Side-chain replacements in a minibinder against quinol monooxygenase

A lysine sits among the hydrophobic side chains of a helix in bacterial quinol monooxygenase, near an exposed strand edge. This is the site addressed by an 84-residue minibinder. All structures and binding outcomes here are computed predictions, not laboratory measurements.

Target: MMRRVKPAMGALTLAAFMLAVGAGRQARALTVPDKPIVRIAEVEIDPAQIEEYKTYLREEIAASVAREPGVLSLSAVAIAGQPASIRLLEVYASDAAYQAHLRTPHFLKYKQGTADMVRSLRLIETEPVMLCAKGGGSYC

Starting binder: MTKEELLKRIDEVEESLKEKYPLGYLYLIKFFEKLRKAVEEEDAEAVKKIYEKIPKMEDADEDEKKAYEELKKLVKEIEEIMSQ

Modelled complex:
Amino acid sequence: MMRRVKPAMGALTLAAFMLAVGAGRQARALTVPDKPIVRIAEVEIDPAQIEEYKTYLREEIAASVAREPGVLSLSAVAIAGQPASIRLLEVYASDAAYQAHLRTPHFLKYKQGTADMVRSLRLIETEPVMLCAKGGGSYC
Amino acid sequence: MTKEELLKRIDEVEESLKEKYPLGYLYLIKFFEKLRKAVEEEDAEAVKKIYEKIPKMEDADEDEKKAYEELKKLVKEIEEIMSQ
Repeated sequence: MMRRVKPAMGALTLAAFMLAVGAGRQARALTVPDKPIVRIAEVEIDPAQIEEYKTYLREEIAASVAREPGVLSLSAVAIAGQPASIRLLEVYASDAAYQAHLRTPHFLKYKQGTADMVRSLRLIETEPVMLCAKGGGSYC
Repeated sequence: MTKEELLKRIDEVEESLKEKYPLGYLYLIKFFEKLRKAVEEEDAEAVKKIYEKIPKMEDADEDEKKAYEELKKLVKEIEEIMSQ
């Protein structure tokens, strides 16, 4: 009885729903499900300060992954033969998680402590193809 | 410009960044501290080194990028005045 398929939506039903949906939809149509943020960071470091920079970076990464549920993965490497060229793959659960991460005490300590060690920063937005690790992954 | 006028200029830019680019400002607090110290000590070479150490933000979040650009302008202005 309740499982009769509504023929969607006859013109009258559509008009009534469109008026009510229109008003509510203005507020709710602006909400979109959160989407992961996946970025590559390219960081060039002052060669004289590489070891101190990496100490800050390791502390920041460890704290972020341990304390922030919205930081899904942070991986940092130096290009082989180019120790001042750091590359990061960063995975955040949402834009909100990313924005919160930028304001944490451990991230601020890293940014403030390394500000004069960084020669350049380039953030590259990405679309993930697949992000897998043993134990699972967000896009695996 | 006098030392006092340079220090006032630093304060004005810092307050502007706090309002306009609050996240980028938080990342730059130590540059402002170093810049003030260099001006207080009348150390033009230190100001030049600060300018050289400001990172290039090629593609970064807009708030951060603009905060770094404004600091770089300020440090350049001060370096040029102090080198005269």

Each trial makes replacements in the baseline, the best binder so far. Residues belong to the binder unless marked as the target's.

1. Met57 rests on target Leu121, while Asp59 touches target Arg122 and pairs backbones with target Leu123. Is M57L/D59G predicted to bind more strongly than the starting design? Result: Yes, stronger, and it becomes the baseline. Leu57 keeps the packing and Gly59 largely lets go, while Glu58 gains a salt bridge to target Arg122 and a backbone bond to target Leu123. Glycine's flexibility may let its neighbour settle against the strand.

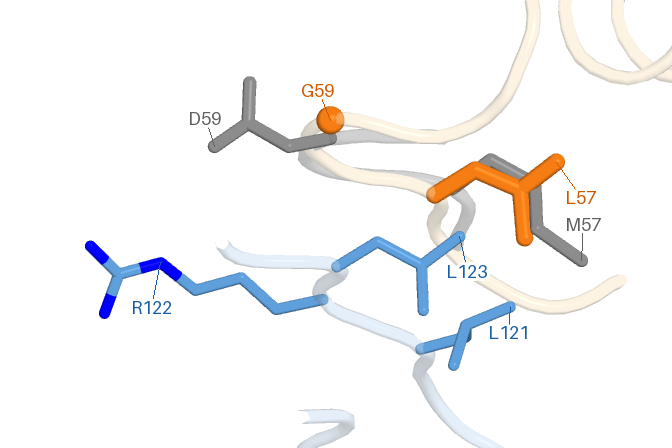
D59G and M57L beside target Leu121, Arg122 and Leu123, with old side chains gray, new ones orange and target residues blue. Each close-up shows one of several predicted models, with close polar atoms joined by dashes; the description keeps to bonds found in a majority of the models.

2. In loops flanking the binder's strand, Pro55 lies against target Val118 and Asp61 hydrogen-bonds to target Tyr98. What happens to binding with P55A/D61K? Result: Predicted binding decreases sharply. No reliable pose emerges, so contacts cannot explain the loss, though proline's rigidity or aspartate's charge may matter.

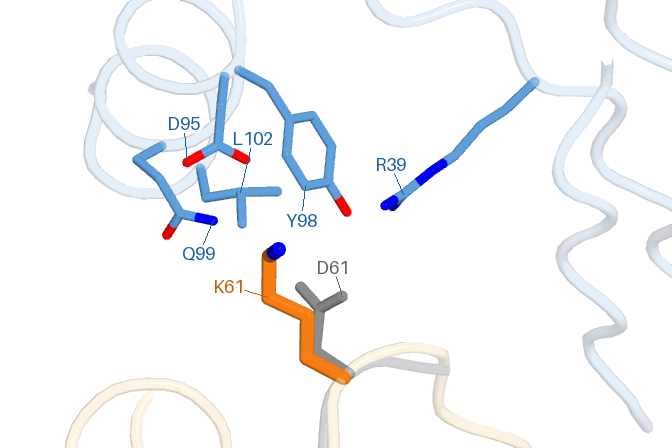
D61K laid onto the earlier pose, near target Arg39, Tyr98 and Gln99.

3. Helical Leu26 contacts target Leu108 and Gln112, and Glu64, on another helix, forms a salt bridge with target Lys111. Does L26F/E64K bind more tightly? Result: No; predicted binding is far weaker. The binder cannot be placed with confidence. Charge repulsion and crowding by the ring are both plausible causes.

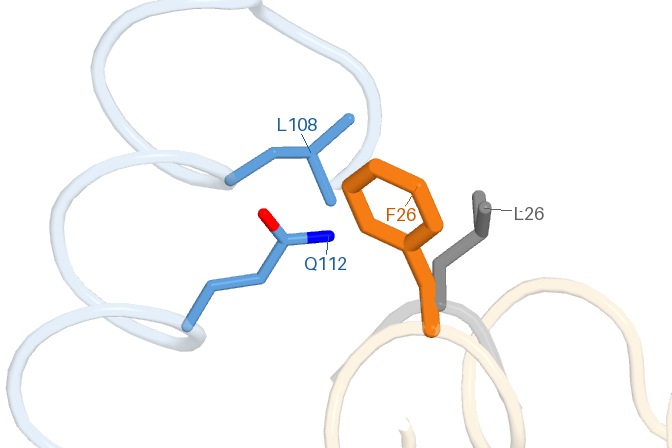
L26F beside target Leu108 and Gln112.

4. Strand residue Lys56 pairs backbones with target Arg119 and Leu121 and touches target Ser120; Lys66 makes no lasting contact. Is binding diminished in K56E/K66N? Result: No, it is predicted to be undiminished, and the baseline stays. Glu56 loses the serine contact but keeps the backbone bonds, which probably explains why reversing the charge is tolerated.

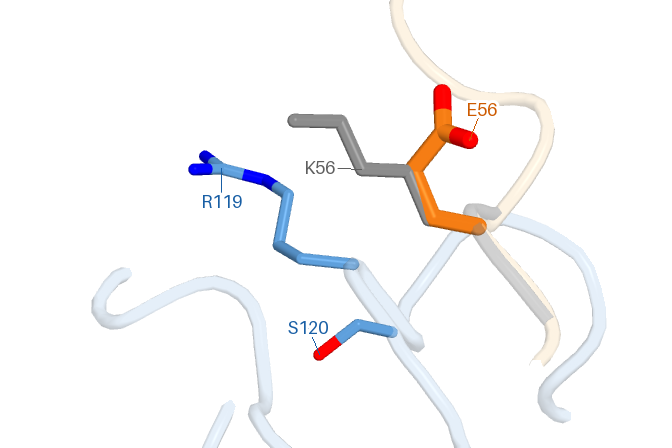
K56E beside target Arg119 and Ser120.

5. Helical Leu23 nestles against target Leu102 and Arg103, while Lys56 pairs with the target strand. Does L23Y/K56T make the binder stickier? Result: No, much less sticky in the prediction. Tyr23 hydrogen-bonds to target Arg103 but leaves target Leu102, and Lys53 loses target Asp116. Thr56 keeps the pairing, so lost hydrophobic packing at position 23 is a reasonable suspect.

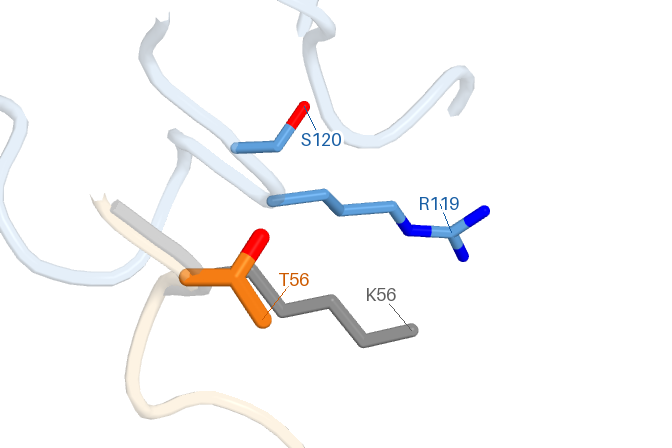
K56T beside target Arg119 and Ser120.

6. Lys56, Leu57 and Glu58 run along target Arg119 to Leu123. What is the likely effect of K56E/L57A/E58L? Result: A predicted loss in binding. Backbone pairing survives, but Ala57 hardly reaches target Leu121 and Leu58 cannot form the salt bridge to target Arg122. Side chains seem to add something that pairing alone lacks.

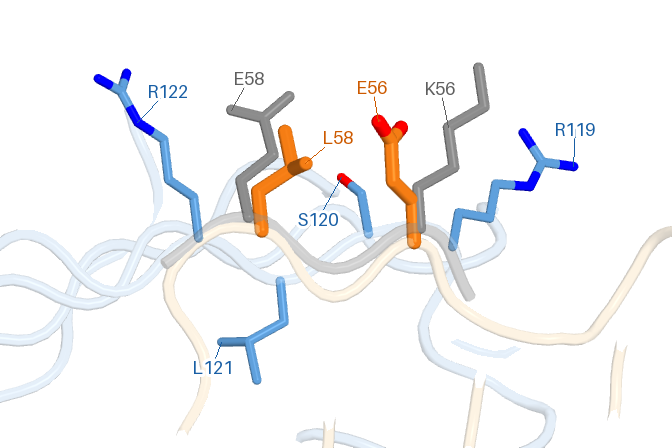
E58L and K56E along target Arg119 to Arg122.

7. Leu23 touches target Leu102 and Arg103, and Glu64 pairs with target Lys111. Is L23R/E64R a stronger binder than the baseline? Result: No, it is predicted to be weaker. Arg23 keeps target Leu102 and hydrogen-bonds to target Gln99, but Arg64 puts a positive charge beside the target lysine, probably turning attraction into repulsion.

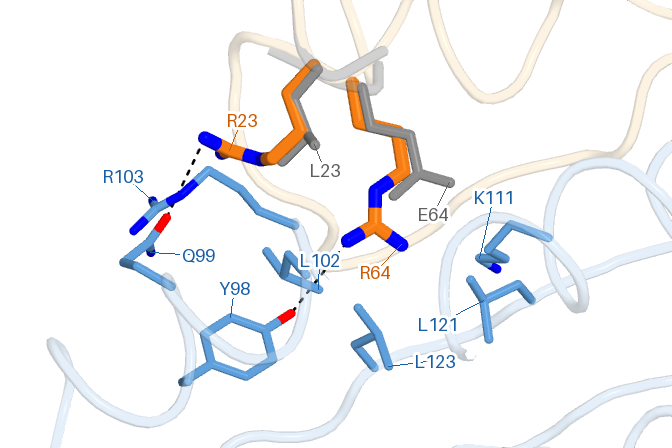
E64R and L23R near target Gln99, Leu102, Arg103 and Lys111.

8. Pro55 sits on target Val118, and Gly59 grazes target Leu123. What happens to binding with P55Q/G59R? Result: Computed binding decreases greatly, leaving no dependable pose to inspect. Proline and glycine both have unusual backbone preferences, so replacing them may distort the loops that position the strand.

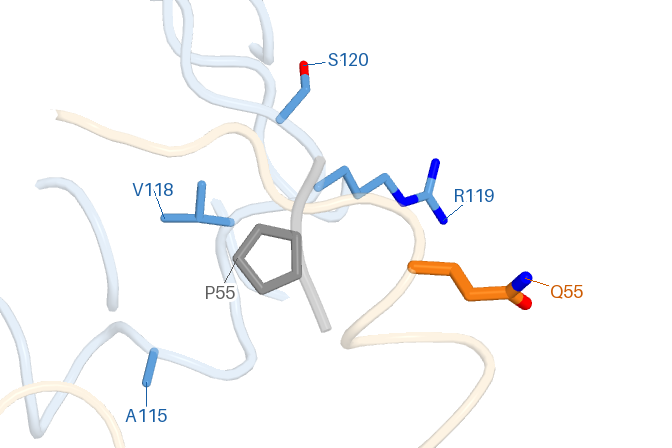
P55Q laid onto the earlier pose, near target Ala115, Val118 and Arg119.

9. Leu23 covers target Leu102 and Arg103, and helical Lys53 meets target Asp116. Does L23E/K53Y bind more tightly? Result: No; modelled binding is weaker. Glu23 only brushes target Arg103, and Tyr53 rests on target Arg119 instead. A carboxylate seems a poor substitute for leucine's nonpolar surface, even beside an arginine.

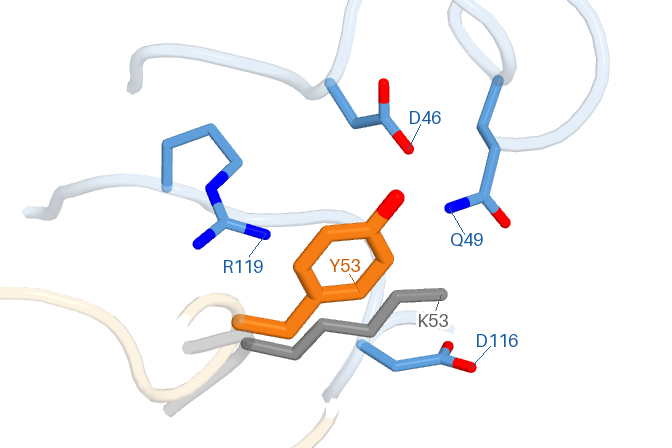
K53Y near target Asp46, Gln49, Asp116 and Arg119.

10. Helical Ile29 skims target Gln112, and Lys56 lies along target Arg119 to Leu121. Is binding diminished in I29L/K56R? Result: No; predicted binding is enhanced, and this becomes the baseline. Both new residues make the same contacts as the old ones, leaving the gain unexplained.

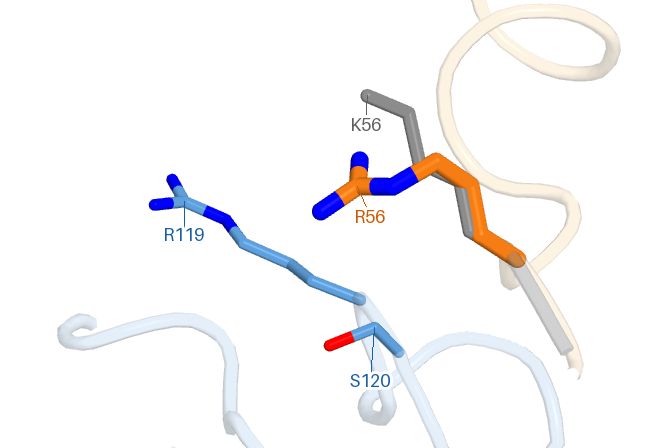
K56R beside target Arg119 and Ser120.

11. Loop residue Ala60 just reaches target Leu123, while Phe32 and Gln84 make no consistent contact. Does F32L/A60V/Q84A make the binder stickier? Result: Yes, stickier by prediction, and all three join the baseline. Val60 fits against target Leu121 and Leu123, while the other two stay off the interface. Added hydrophobic contact is the likeliest reason, although valine is not tested alone.

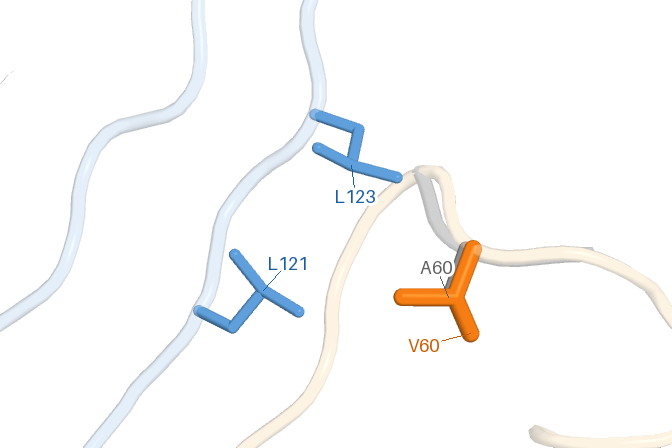
A60V beside target Leu121 and Leu123.

12. Leu26 contacts target Leu108 and Gln112; Lys53 now only skirts target Asp116 and nearby residues. What is the likely effect of L26M/K53E? Result: No real change is predicted, so the baseline stays. Flexible, nonpolar Met26 preserves leucine's contacts. Glu53 approaches the like charge of target Asp116, a cost perhaps offset by a new hydrogen bond from Asp61 to target Gln99.

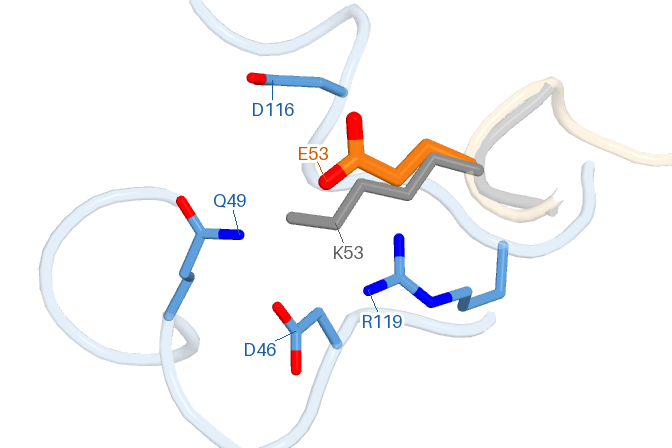
K53E near target Asp46, Gln49, Asp116 and Arg119.

13. Helical Phe31 lies over target Ala115 and Asp116, and Glu64 bridges to target Lys111. Is F31L/E64Q a stronger binder? Result: No, it is predicted to be far weaker. The pose shifts, Leu31 loses steady contact, Gln64 scarcely meets the lysine, and Lys30 leaves target Gly113 and Asp116. Ring and charge may both help seat the helices.

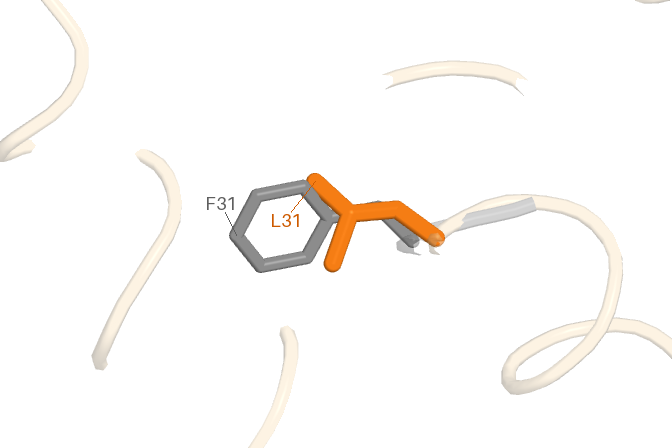
F31L with the old binder laid onto the new pose and no target residue close enough to draw.

14. Glu58 pairs with the target strand and bridges to target Arg122, while Asp61 grazes target Gln99. What happens to binding with E58Q/D61E? Result: Predicted binding stays put, as does the baseline. Gln58 loses only the salt bridge, while the longer Glu61 hydrogen-bonds to target Gln99 and touches target Leu102. The changes may cancel, or both may be minor.

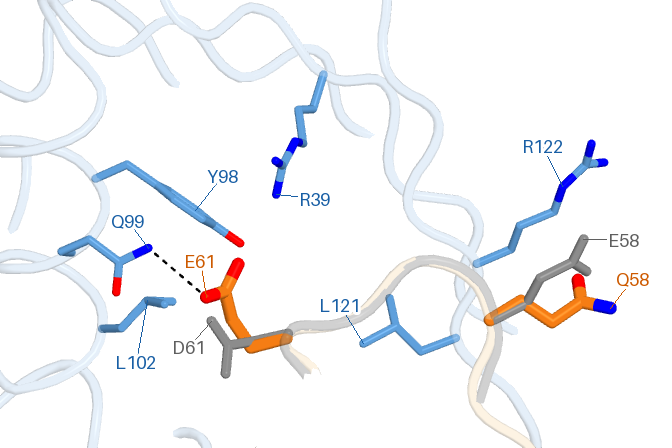
E58Q and D61E near target Gln99, Leu102 and Arg122.

15. Leu23 meets target Leu102 and Arg103, Phe31 covers target Ala115 and Asp116, and Arg56 follows the target strand. Does L23F/F31K/R56Q bind more tightly? Result: No; computed binding is much weaker. Gln56 keeps its contacts and Lys31 gains a salt bridge to target Asp116, but Phe23 and Tyr27 lose target Leu102, and Lys30 loses target Gly113. A new charge pair apparently cannot rescue a poorly seated helix.

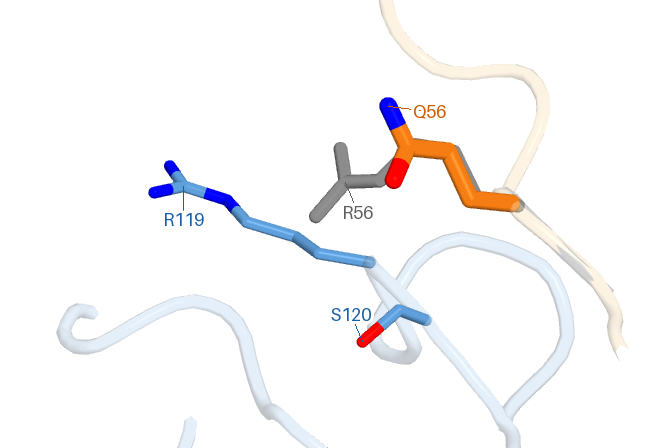
R56Q beside target Arg119 and Ser120.

16. Leu26, Phe31 and Leu57 rest on target Leu108, Ala115 and Leu121, respectively. Is binding diminished in L26Q/F31T/L57I? Result: Yes, greatly diminished in the prediction. Gln26 and Ile57 retain their contacts, and Pro55 and Val60 gain some, but Thr31 hardly reaches target Ala115 and Lys30 releases target Gly113 and Asp116. Losing the large ring is again a likely cause.

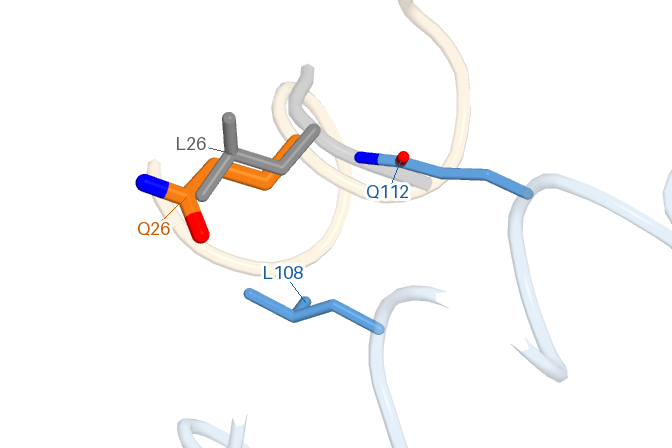
L26Q beside target Leu108 and Gln112.

17. Leu29 brushes target Gln112, and Arg56 lies along target Arg119 to Leu121. Does L29S/R56S make the binder stickier? Result: No, about equally sticky as modelled, and the baseline stays. Both serines keep these contacts, though Lys30 loses its packing against target Gly113. Despite trial 10, neither position seems to need a large side chain.

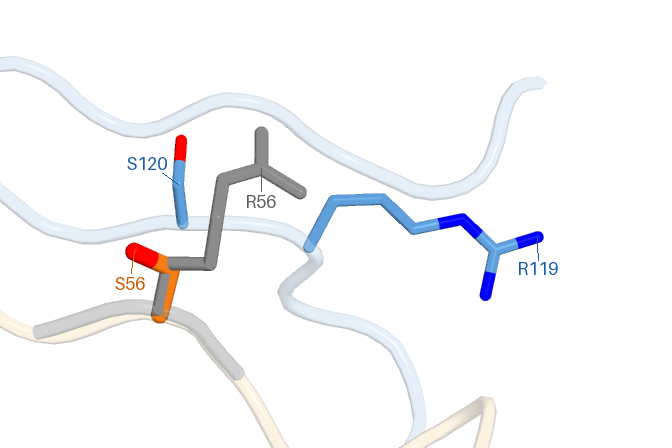
R56S beside target Arg119 and Ser120.

18. Helical Tyr27 hydrogen-bonds to the backbone of target Leu102 and lies against target Phe107, Leu108 and Lys111; Glu58 bridges to target Arg122. What is the likely effect of Y27E/E58I? Result: A large predicted loss in binding. Glu27 touches only the lysine, and Ile58 keeps the strand pairing without the salt bridge. Since trial 14 tolerates losing that bridge, the missing tyrosine probably matters more.

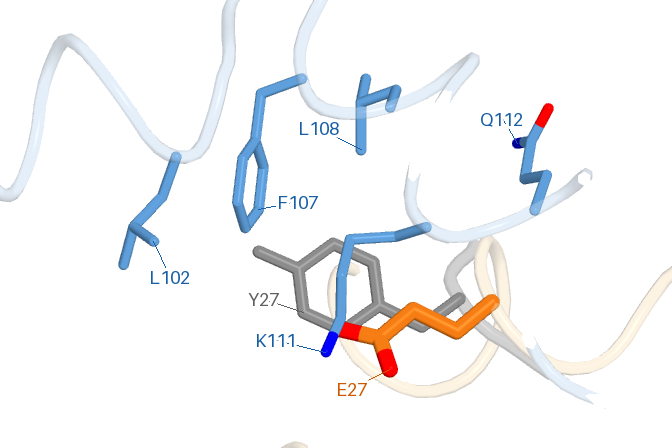
Y27E near target Leu102, Phe107, Leu108 and Lys111.

The best design is the baseline from trial 11, carrying I29L/F32L/K56R/M57L/D59G/A60V/Q84A. It is predicted to bind far better than the starting design, with a confidently modelled interface.

Final binder: MTKEELLKRIDEVEESLKEKYPLGYLYLLKFLEKLRKAVEEEDAEAVKKIYEKIPRLEGVDEDEKKAYEELKKLVKEIEEIMSA

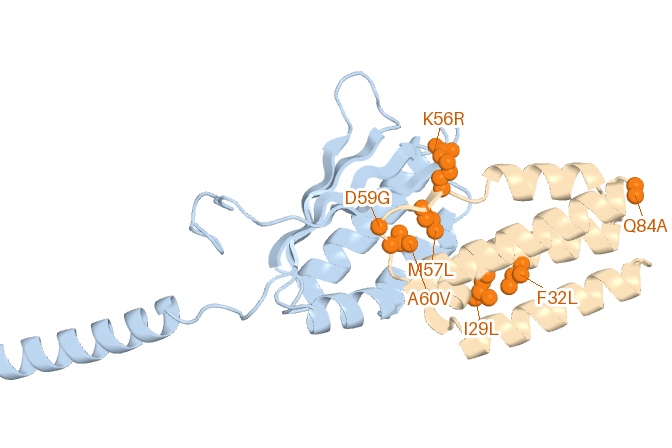
The final complex, with the target pale blue, the binder pale orange and side chains that differ from the start as orange spheres.

Against the target's helical surface, the predictions favor leucine at binder position 23, leucine or methionine at 26, and the aromatic rings of Tyr27 and Phe31. Complementary charges accompany this packing: Lys30 and Lys34 face target Asp116, and Glu64 faces target Lys111. Along the target's strand edge, they favor backbone pairing through positions 56 and 58, where side chains can vary, supported by Pro55, Gly59 and the hydrophobic Leu57 and Val60.

Because replacements come in groups, these individual preferences are inferences. The predictions argue against aromatic or charged residues at 23, removing the rings at 27 or 31, replacing Pro55, shrinking Leu57 to alanine, and neutralizing or reversing the charge of Glu64.